Reading a Greasy, Positively Charged Groove: A Guided Tour of One Minibinder Against a Spy/CpxP Family Protein

How does a small protein hold a surface that is oily and positively charged at once? The target here is a Spy/CpxP family protein refolding chaperone from a Bacteroidota bacterium, and its chosen site poses exactly that problem. Greasy side chains want to be covered by other greasy side chains, while the arginines and lysines among them want negative or polar partners, or water. Every structure and every binding outcome below is a computer prediction, and none has been measured.

Target sequence: MFGRKSRWFIPVIPVVLGGMMAVGCHHRPSTPEERADWITDKISDELDLTKDQEVKVKAIVLNVQSQVPDLKKARMDAWSELYSQVQADKVDAARLTENLNARRDEMSKAIPAISQGFADLYAILTPEQRADLKKSMEKINRRLTD

Starting binder sequence: SKDVDMAAEIYEDLAFLAILAKLNGDPAMVGFALFNIVALYDILEKDDDKEGAEEKEELLKEMKEFVEKMKQ

On the target, W8, W38, L71, M107, I111, I140 and L144 supply much of the greasy surface, and R35, K42, R75, R103, R104, K139 and R143 supply the positive charge. The binder is a 72-residue bundle of three helices, of which helices 1 and 2 make most of the contact. Each trial makes one substitution in the template, meaning the best design so far, and compares the result with that template.

Trial 1. Q: Position 42 lies on binder helix 2. What happens with D42N, which swaps a negative side chain for a neutral one of similar size?
A: The new design is predicted to bind better, and it becomes the template. D42 forms salt bridges with the target's K139 and R143, whereas N42 keeps only a hydrogen bond to R143. The pose also shifts, and the binder's K64 no longer sits near R143, a like charge. Losing salt bridges would not suggest a gain. One possible inference is that a neutral side chain pays less than a charged one for giving up water.

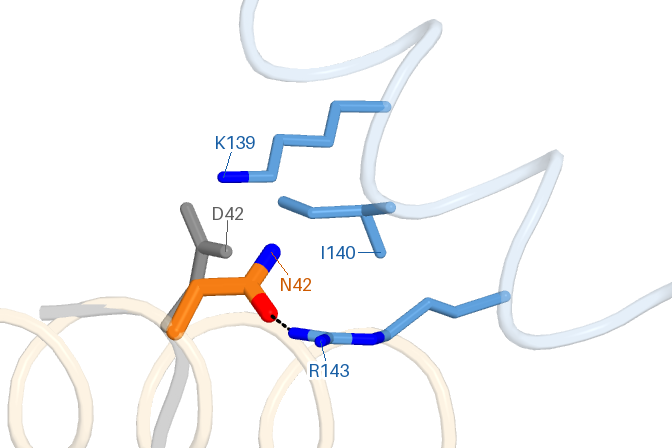
Close-up of D42N, with target residues K139, I140 and R143. These views use one predicted model apiece and draw its polar contacts as dashes; the text counts only contacts that most of the models share.

Trial 2. Q: I10 sits on helix 1. How does the design respond to I10F, a larger and aromatic side chain?
A: It is predicted to bind about as well as before, so the template stays. I10 packs against the target's R35 and W38, and F10 covers both and adds I39. Elsewhere the pose moves: binder I43 gains W38, but M6 loses E34 and D13 loses its salt bridge with R35. The likely reading is that gains and losses roughly cancel.

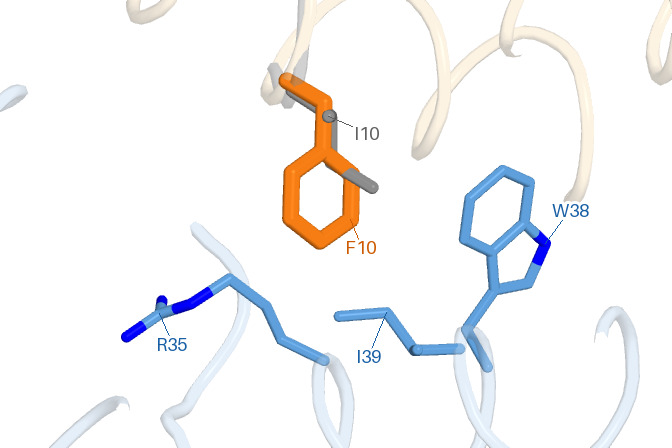
Close-up of I10F, with target residues R35, W38 and I39.

Trial 3. Q: K71 is near the end of helix 3. Does K71Q, which removes a positive charge but keeps a polar side chain, change anything?
A: Predicted binding is essentially unchanged, and the template is kept. The side chain of K71 hydrogen-bonds to the backbone of the target's L144 and also packs against that residue. Q71 keeps the hydrogen bond and loses the packing. Presumably the polar group matters more here than the charge, since the surviving contact needs no charge.

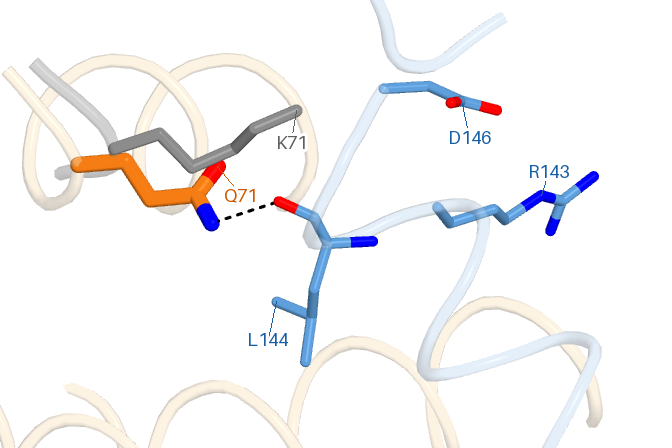
Close-up of K71Q, with target residues R143, L144 and D146.

Trial 4. Q: On helix 2, E45D keeps the negative charge but shortens the side chain. Is the charge alone enough?
A: This version is predicted to bind worse, and the template stands. E45 forms a salt bridge with the target's R143, while D45 has no steady target contact, and the pose shifts. The inference is one of reach: the shorter side chain carries the same charge but does not hold the arginine.

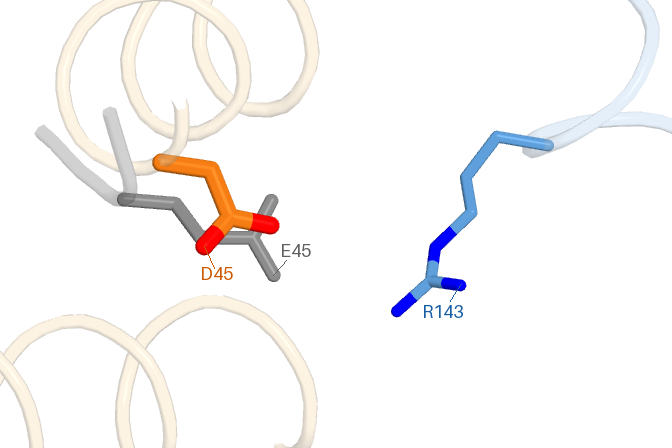
Close-up of E45D, with target residue R143.

Trial 5. Q: F35 is on the face of helix 2 that meets the end of the target chain. What does F35L do, trading an aromatic ring for a smaller, still greasy side chain?
A: The design is predicted to bind far worse, and it is set aside. F35 packs on the target's M137, I140 and L144. L35 keeps the last two and exchanges M137 for the target's I10. The pose shifts as well, and binder M6, E9 and F32 lose contacts with E34, S30 and I114 respectively. The local change looks too modest for so large a drop, so the contacts leave the cause open.

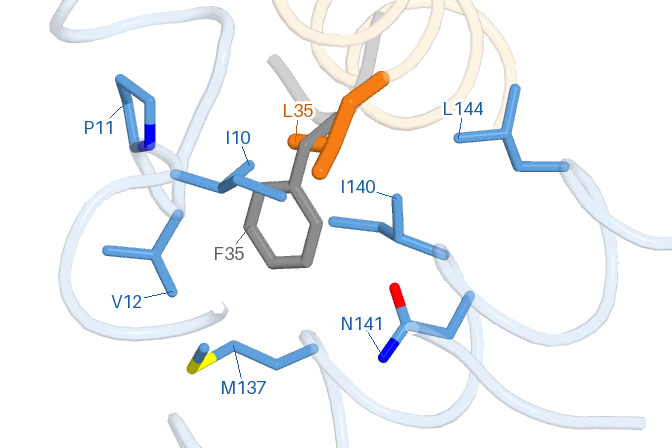
Close-up of F35L, with target residues I10, P11, V12, M137, I140, N141 and L144.

Trial 6. Q: N24 sits at the end of helix 1. What follows from N24T, which exchanges an amide for a smaller side chain with both a hydroxyl and a methyl group?
A: It is predicted to bind better, and T24 joins N42 in the template. In the template N24 packs only on the target's R104, whereas T24 touches L100, N101 and R104. Nearby, binder M29 moves its packing from I111 to M107. A fair inference is that threonine, part greasy and part polar, suits a spot where a leucine lies beside polar neighbors.

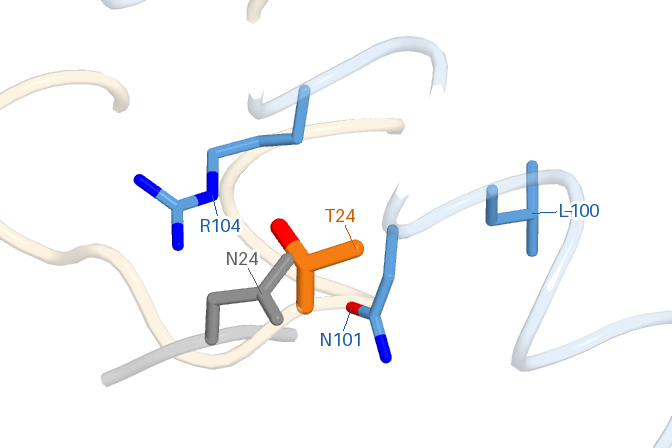
Close-up of N24T, with target residues L100, N101 and R104.

Trial 7. Q: F16, in the middle of helix 1, is already aromatic. Does the still larger ring of F16W make a difference?
A: Predicted binding stays about level, so F16 remains. F16 packs on the target's A74, R75 and A78. W16 holds R75 and A78 but swaps A74 for L71. One greasy contact replaces another, which probably explains why the extra size brings no clear benefit.

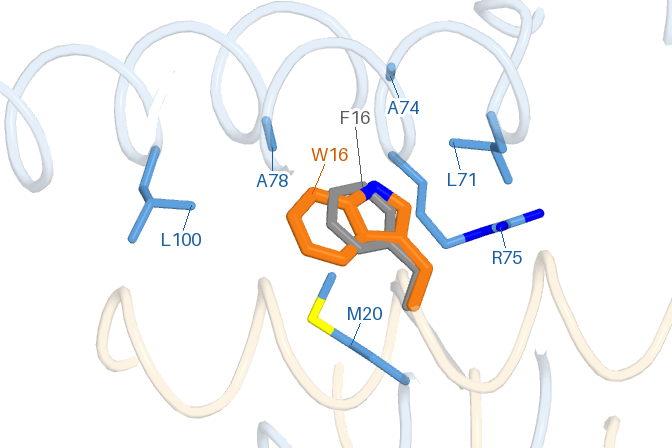
Close-up of F16W, with target residues M20, L71, A74, R75, A78 and L100.

Trial 8. Q: Position 24 returns, now starting from threonine. With an arginine close by, what does T24D do by placing a negative charge there?
A: It is predicted to bind far worse, and T24 stays. D24 does form a salt bridge with the target's R104, but it gives up L100 and N101. Binder L20 also loses R103 and R104, and M29 moves from M107 back to I111. The new ion pair evidently does not make up for the rest, perhaps because a charged side chain is a poor neighbor for L100.

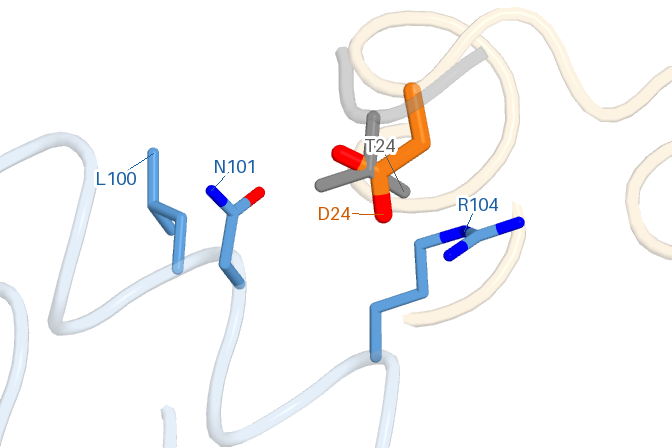
Close-up of T24D, with target residues L100, N101 and R104.

Trial 9. Q: V30, near the start of helix 2, has no steady contact with the target. Can V30R, with a long and positive side chain, find one?
A: It does not, and the design is predicted to bind about as well as the template, which is retained. Neither V30 nor R30 holds a steady target contact, although the pose shifts. A position that touches nothing before or after would be expected to have little say in binding.

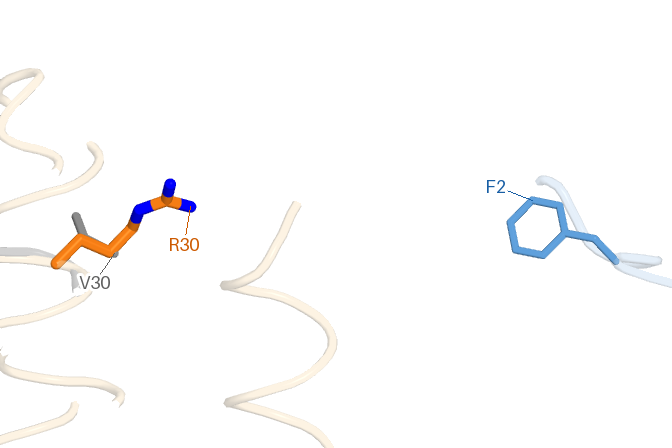
Close-up of V30R, with target residue F2.

Trial 10. Q: L17 faces the target from helix 1. What does L17F bring, with a bulkier and aromatic side chain?
A: The prediction is far worse binding, and L17 is kept. L17 packs on the target's M107, and F17 covers M107 and L71. Binder E9 and F32 gain contacts too, yet the pose shifts, and M6, D13 and F16 lose E34, the salt bridge with R35, and A78. The ring is perhaps too large for this spot and pushes the helix out of place, though the contacts do not prove it.

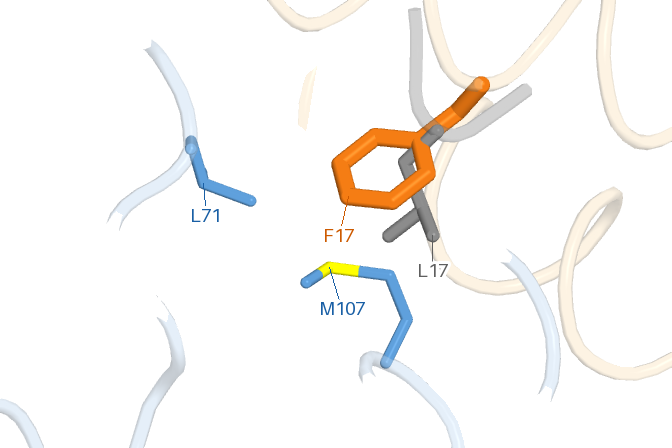
Close-up of L17F, with target residues L71 and M107.

Trial 11. Q: A7 is a small residue on helix 1. Does the added hydroxyl and bulk of A7T matter?
A: The two designs are predicted to bind about equally, and the template does not change. Both A7 and T7 make only marginal contact with the target's W38. Binder M6 loses its packing on E34, with no visible penalty. The side chain probably sits too far out to count for much.

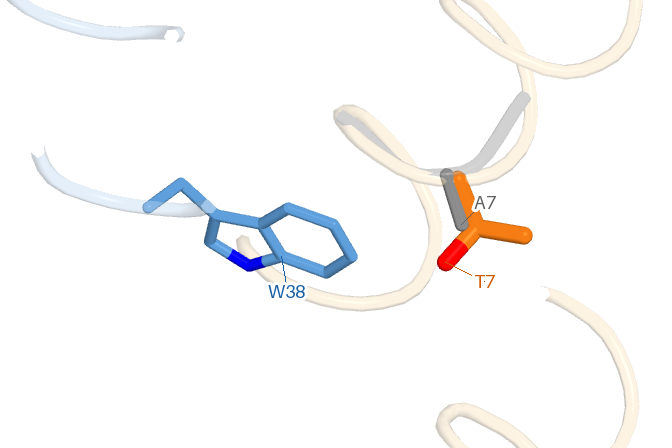
Close-up of A7T, with target residue W38.

Trial 12. Q: E12 on helix 1 is negatively charged. What if E12T makes it neutral and shorter?
A: Little changes: binding is predicted to be about the same, and E12 stays in the template. E12 forms a salt bridge with the target's R75, while T12 only packs on that arginine. Binder D13 also pairs with R75, which may be why losing one of the two negative partners costs so little.

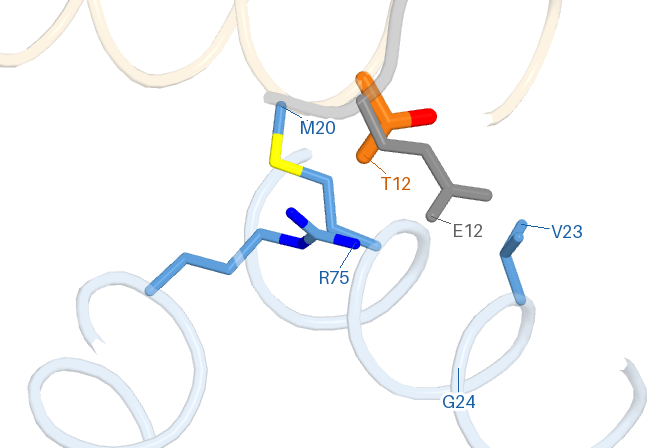
Close-up of E12T, with target residues M20, V23, G24 and R75.

Trial 13. Q: Position 42 now holds asparagine. Does N42M, greasy and unable to make a side-chain hydrogen bond like asparagine's, alter the outcome?
A: The design is predicted to bind about as well as the template, and N42 is kept. N42 packs on the target's K139 and hydrogen-bonds to R143. M42 gives up that bond and packs on K139, I140 and R143. Added greasy contact seems to offset the lost bond, so a neutral side chain here need not be polar.

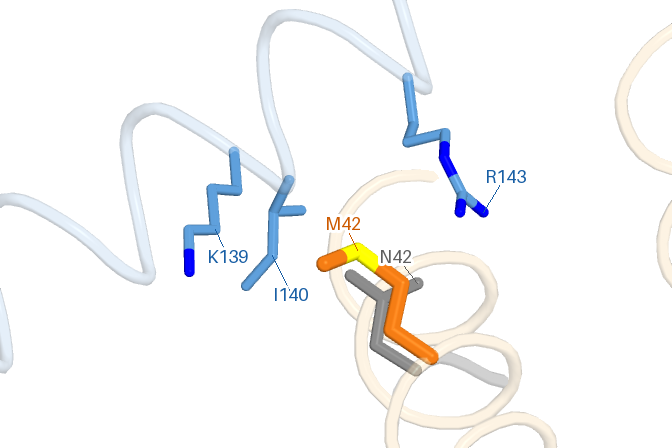
Close-up of N42M, with target residues K139, I140 and R143.

Trial 14. Q: E9 sits on helix 1 near a target loop. What does E9H do, replacing a negative side chain with a ring that is mostly neutral?
A: It is predicted to bind worse, and E9 stays. E9 packs on the target's P29 and S30, hydrogen-bonds to S30's side chain and backbone, and forms a salt bridge with R35. H9 packs on H27 and S30 and hydrogen-bonds to the backbone of R28. Histidine therefore finds new partners but loses several polar ties at once, which is the likely reason for the drop.

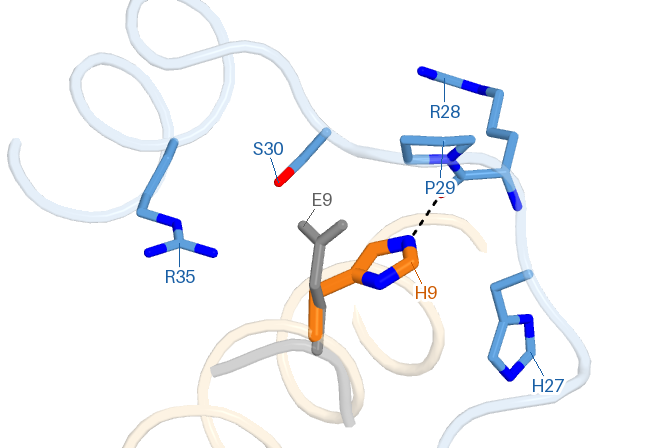
Close-up of E9H, with target residues H27, R28, P29, S30 and R35.

Trial 15. Q: Back to position 35 on helix 2. How does F35V fare, with a side chain much smaller than phenylalanine?
A: Predicted binding is about the same, and the template keeps F35. F35 packs on the target's M137, I140 and L144, and V35 on L144 alone. Since V35 holds fewer contacts than L35 did, yet avoids the large predicted loss, side-chain size cannot explain this position. The contacts do not settle what does.

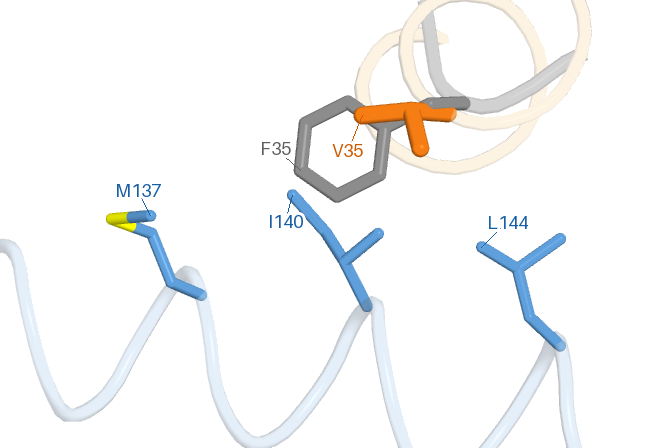
Close-up of F35V, with target residues M137, I140 and L144.

Trial 16. Q: L40 on helix 2 meets a target tryptophan. What does L40W do, setting a second tryptophan against it?
A: The substitution is predicted to bind worse, and L40 remains. L40 packs on the target's W38, while W40 touches W38, I39 and K42. Binder A7 and I10 gain contacts, but M6 loses E34 and E9 loses its salt bridge with R35. More contact accompanies weaker predicted binding. The added bulk may strain the fit, but the contacts do not show it directly.

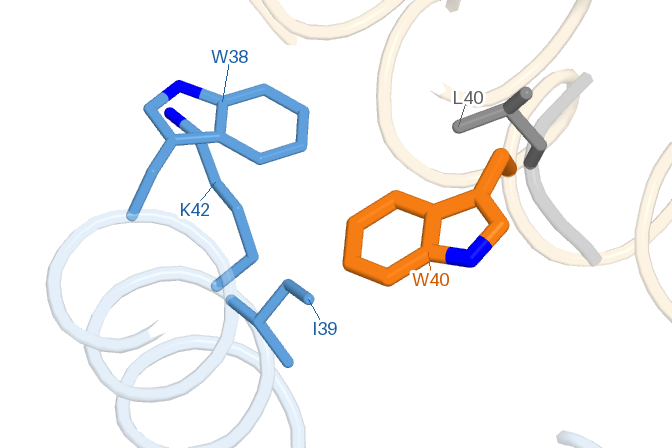
Close-up of L40W, with target residues W38, I39 and K42.

Trial 17. Q: D5 lies near the start of helix 1. Does D5Q, neutral and slightly longer, matter?
A: It is predicted to bind about as well as the template, which is unchanged. D5 packs on the target's H27, and Q5 has no steady contact. Binder E9 also loses its salt bridge with R35, again without a visible cost. The contact with H27 therefore seems to contribute little.

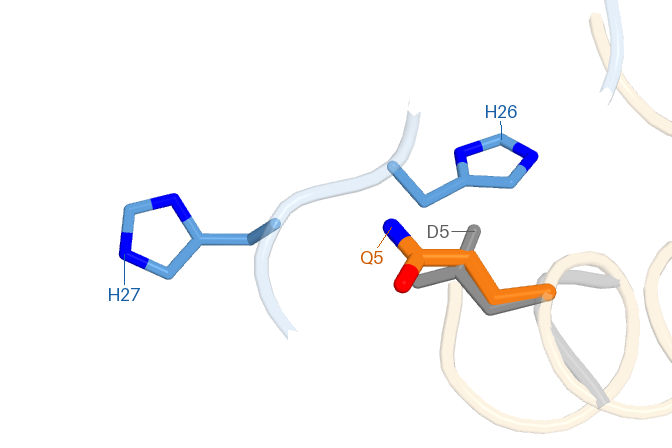
Close-up of D5Q, with target residues H26 and H27.

Trial 18. Q: M29 opens helix 2. What does M29K do, putting a positive charge at the end of a long side chain?
A: It is predicted to bind far worse, and M29 stays. M29 packs on the target's R104, M107 and S108. K29 keeps S108, gains I111, and loses R104 and M107. Binder F16 and T24 also lose A78 and N101. A likely reason is that a positive charge is poorly placed among greasy residues and close to an arginine.

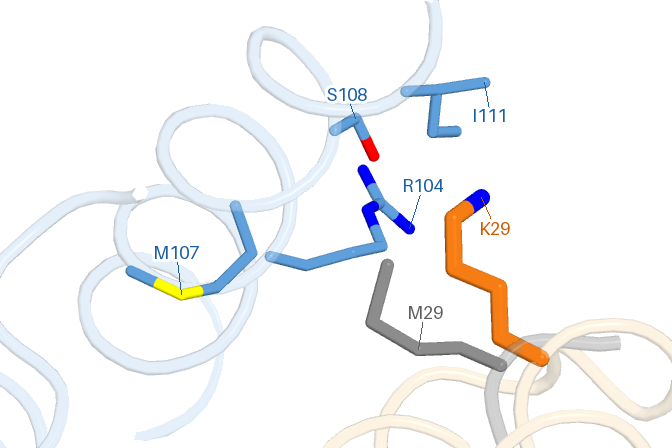
Close-up of M29K, with target residues R104, M107, S108 and I111.

The best design overall carries two substitutions, D42N and N24T, and is predicted to bind far better than the starting binder.

Final binder sequence: SKDVDMAAEIYEDLAFLAILAKLTGDPAMVGFALFNIVALYNILEKDDDKEGAEEKEELLKEMKEFVEKMKQ

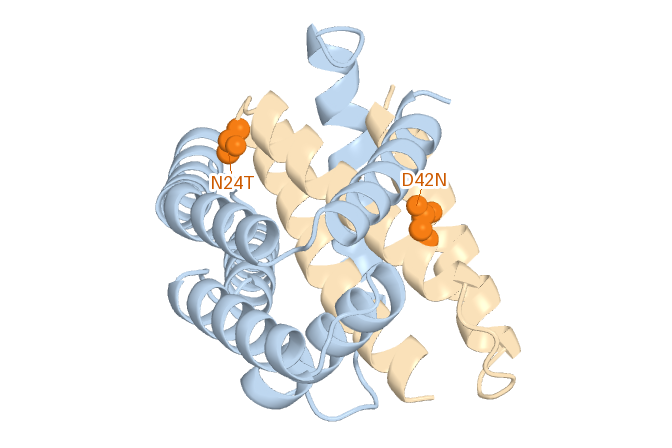
The whole final complex, with the target in pale blue, the binder in pale orange, and the side chains that differ from the start as orange spheres.

What does this target want from a binder? Along helix 1, the predictions favor leucine at 17 against M107, with phenylalanine far worse. They favor glutamate at 9, which ties to S30, over histidine. At 24, beside L100, N101 and R104, threonine is favored over asparagine, and aspartate is strongly disfavored.

On helix 2, the predictions favor an uncharged, greasy methionine at 29 over lysine, leucine at 40 against W38 over tryptophan, and glutamate at 45, long enough to reach R143, over aspartate. At 42, neutral asparagine is favored over aspartate, and methionine does about as well. Position 35 accepts phenylalanine or valine but not leucine, for reasons that remain unclear.

Other positions look forgiving of the one change each received: 5, 7, 10, 12, 16, 30 and 71. Binder D3, M6 and V38 also touch the target in the final model, but they were never varied, so their importance is untested.

The predictions warn against two habits. One is answering every arginine with an acid: the negative charge helps at 45, yet is disfavored at 24 and 42. The other is filling space for its own sake, since larger rings at 17 and 40 gain contacts while predicted binding falls. What they favor is a side chain whose size, reach and charge all fit its particular neighbors.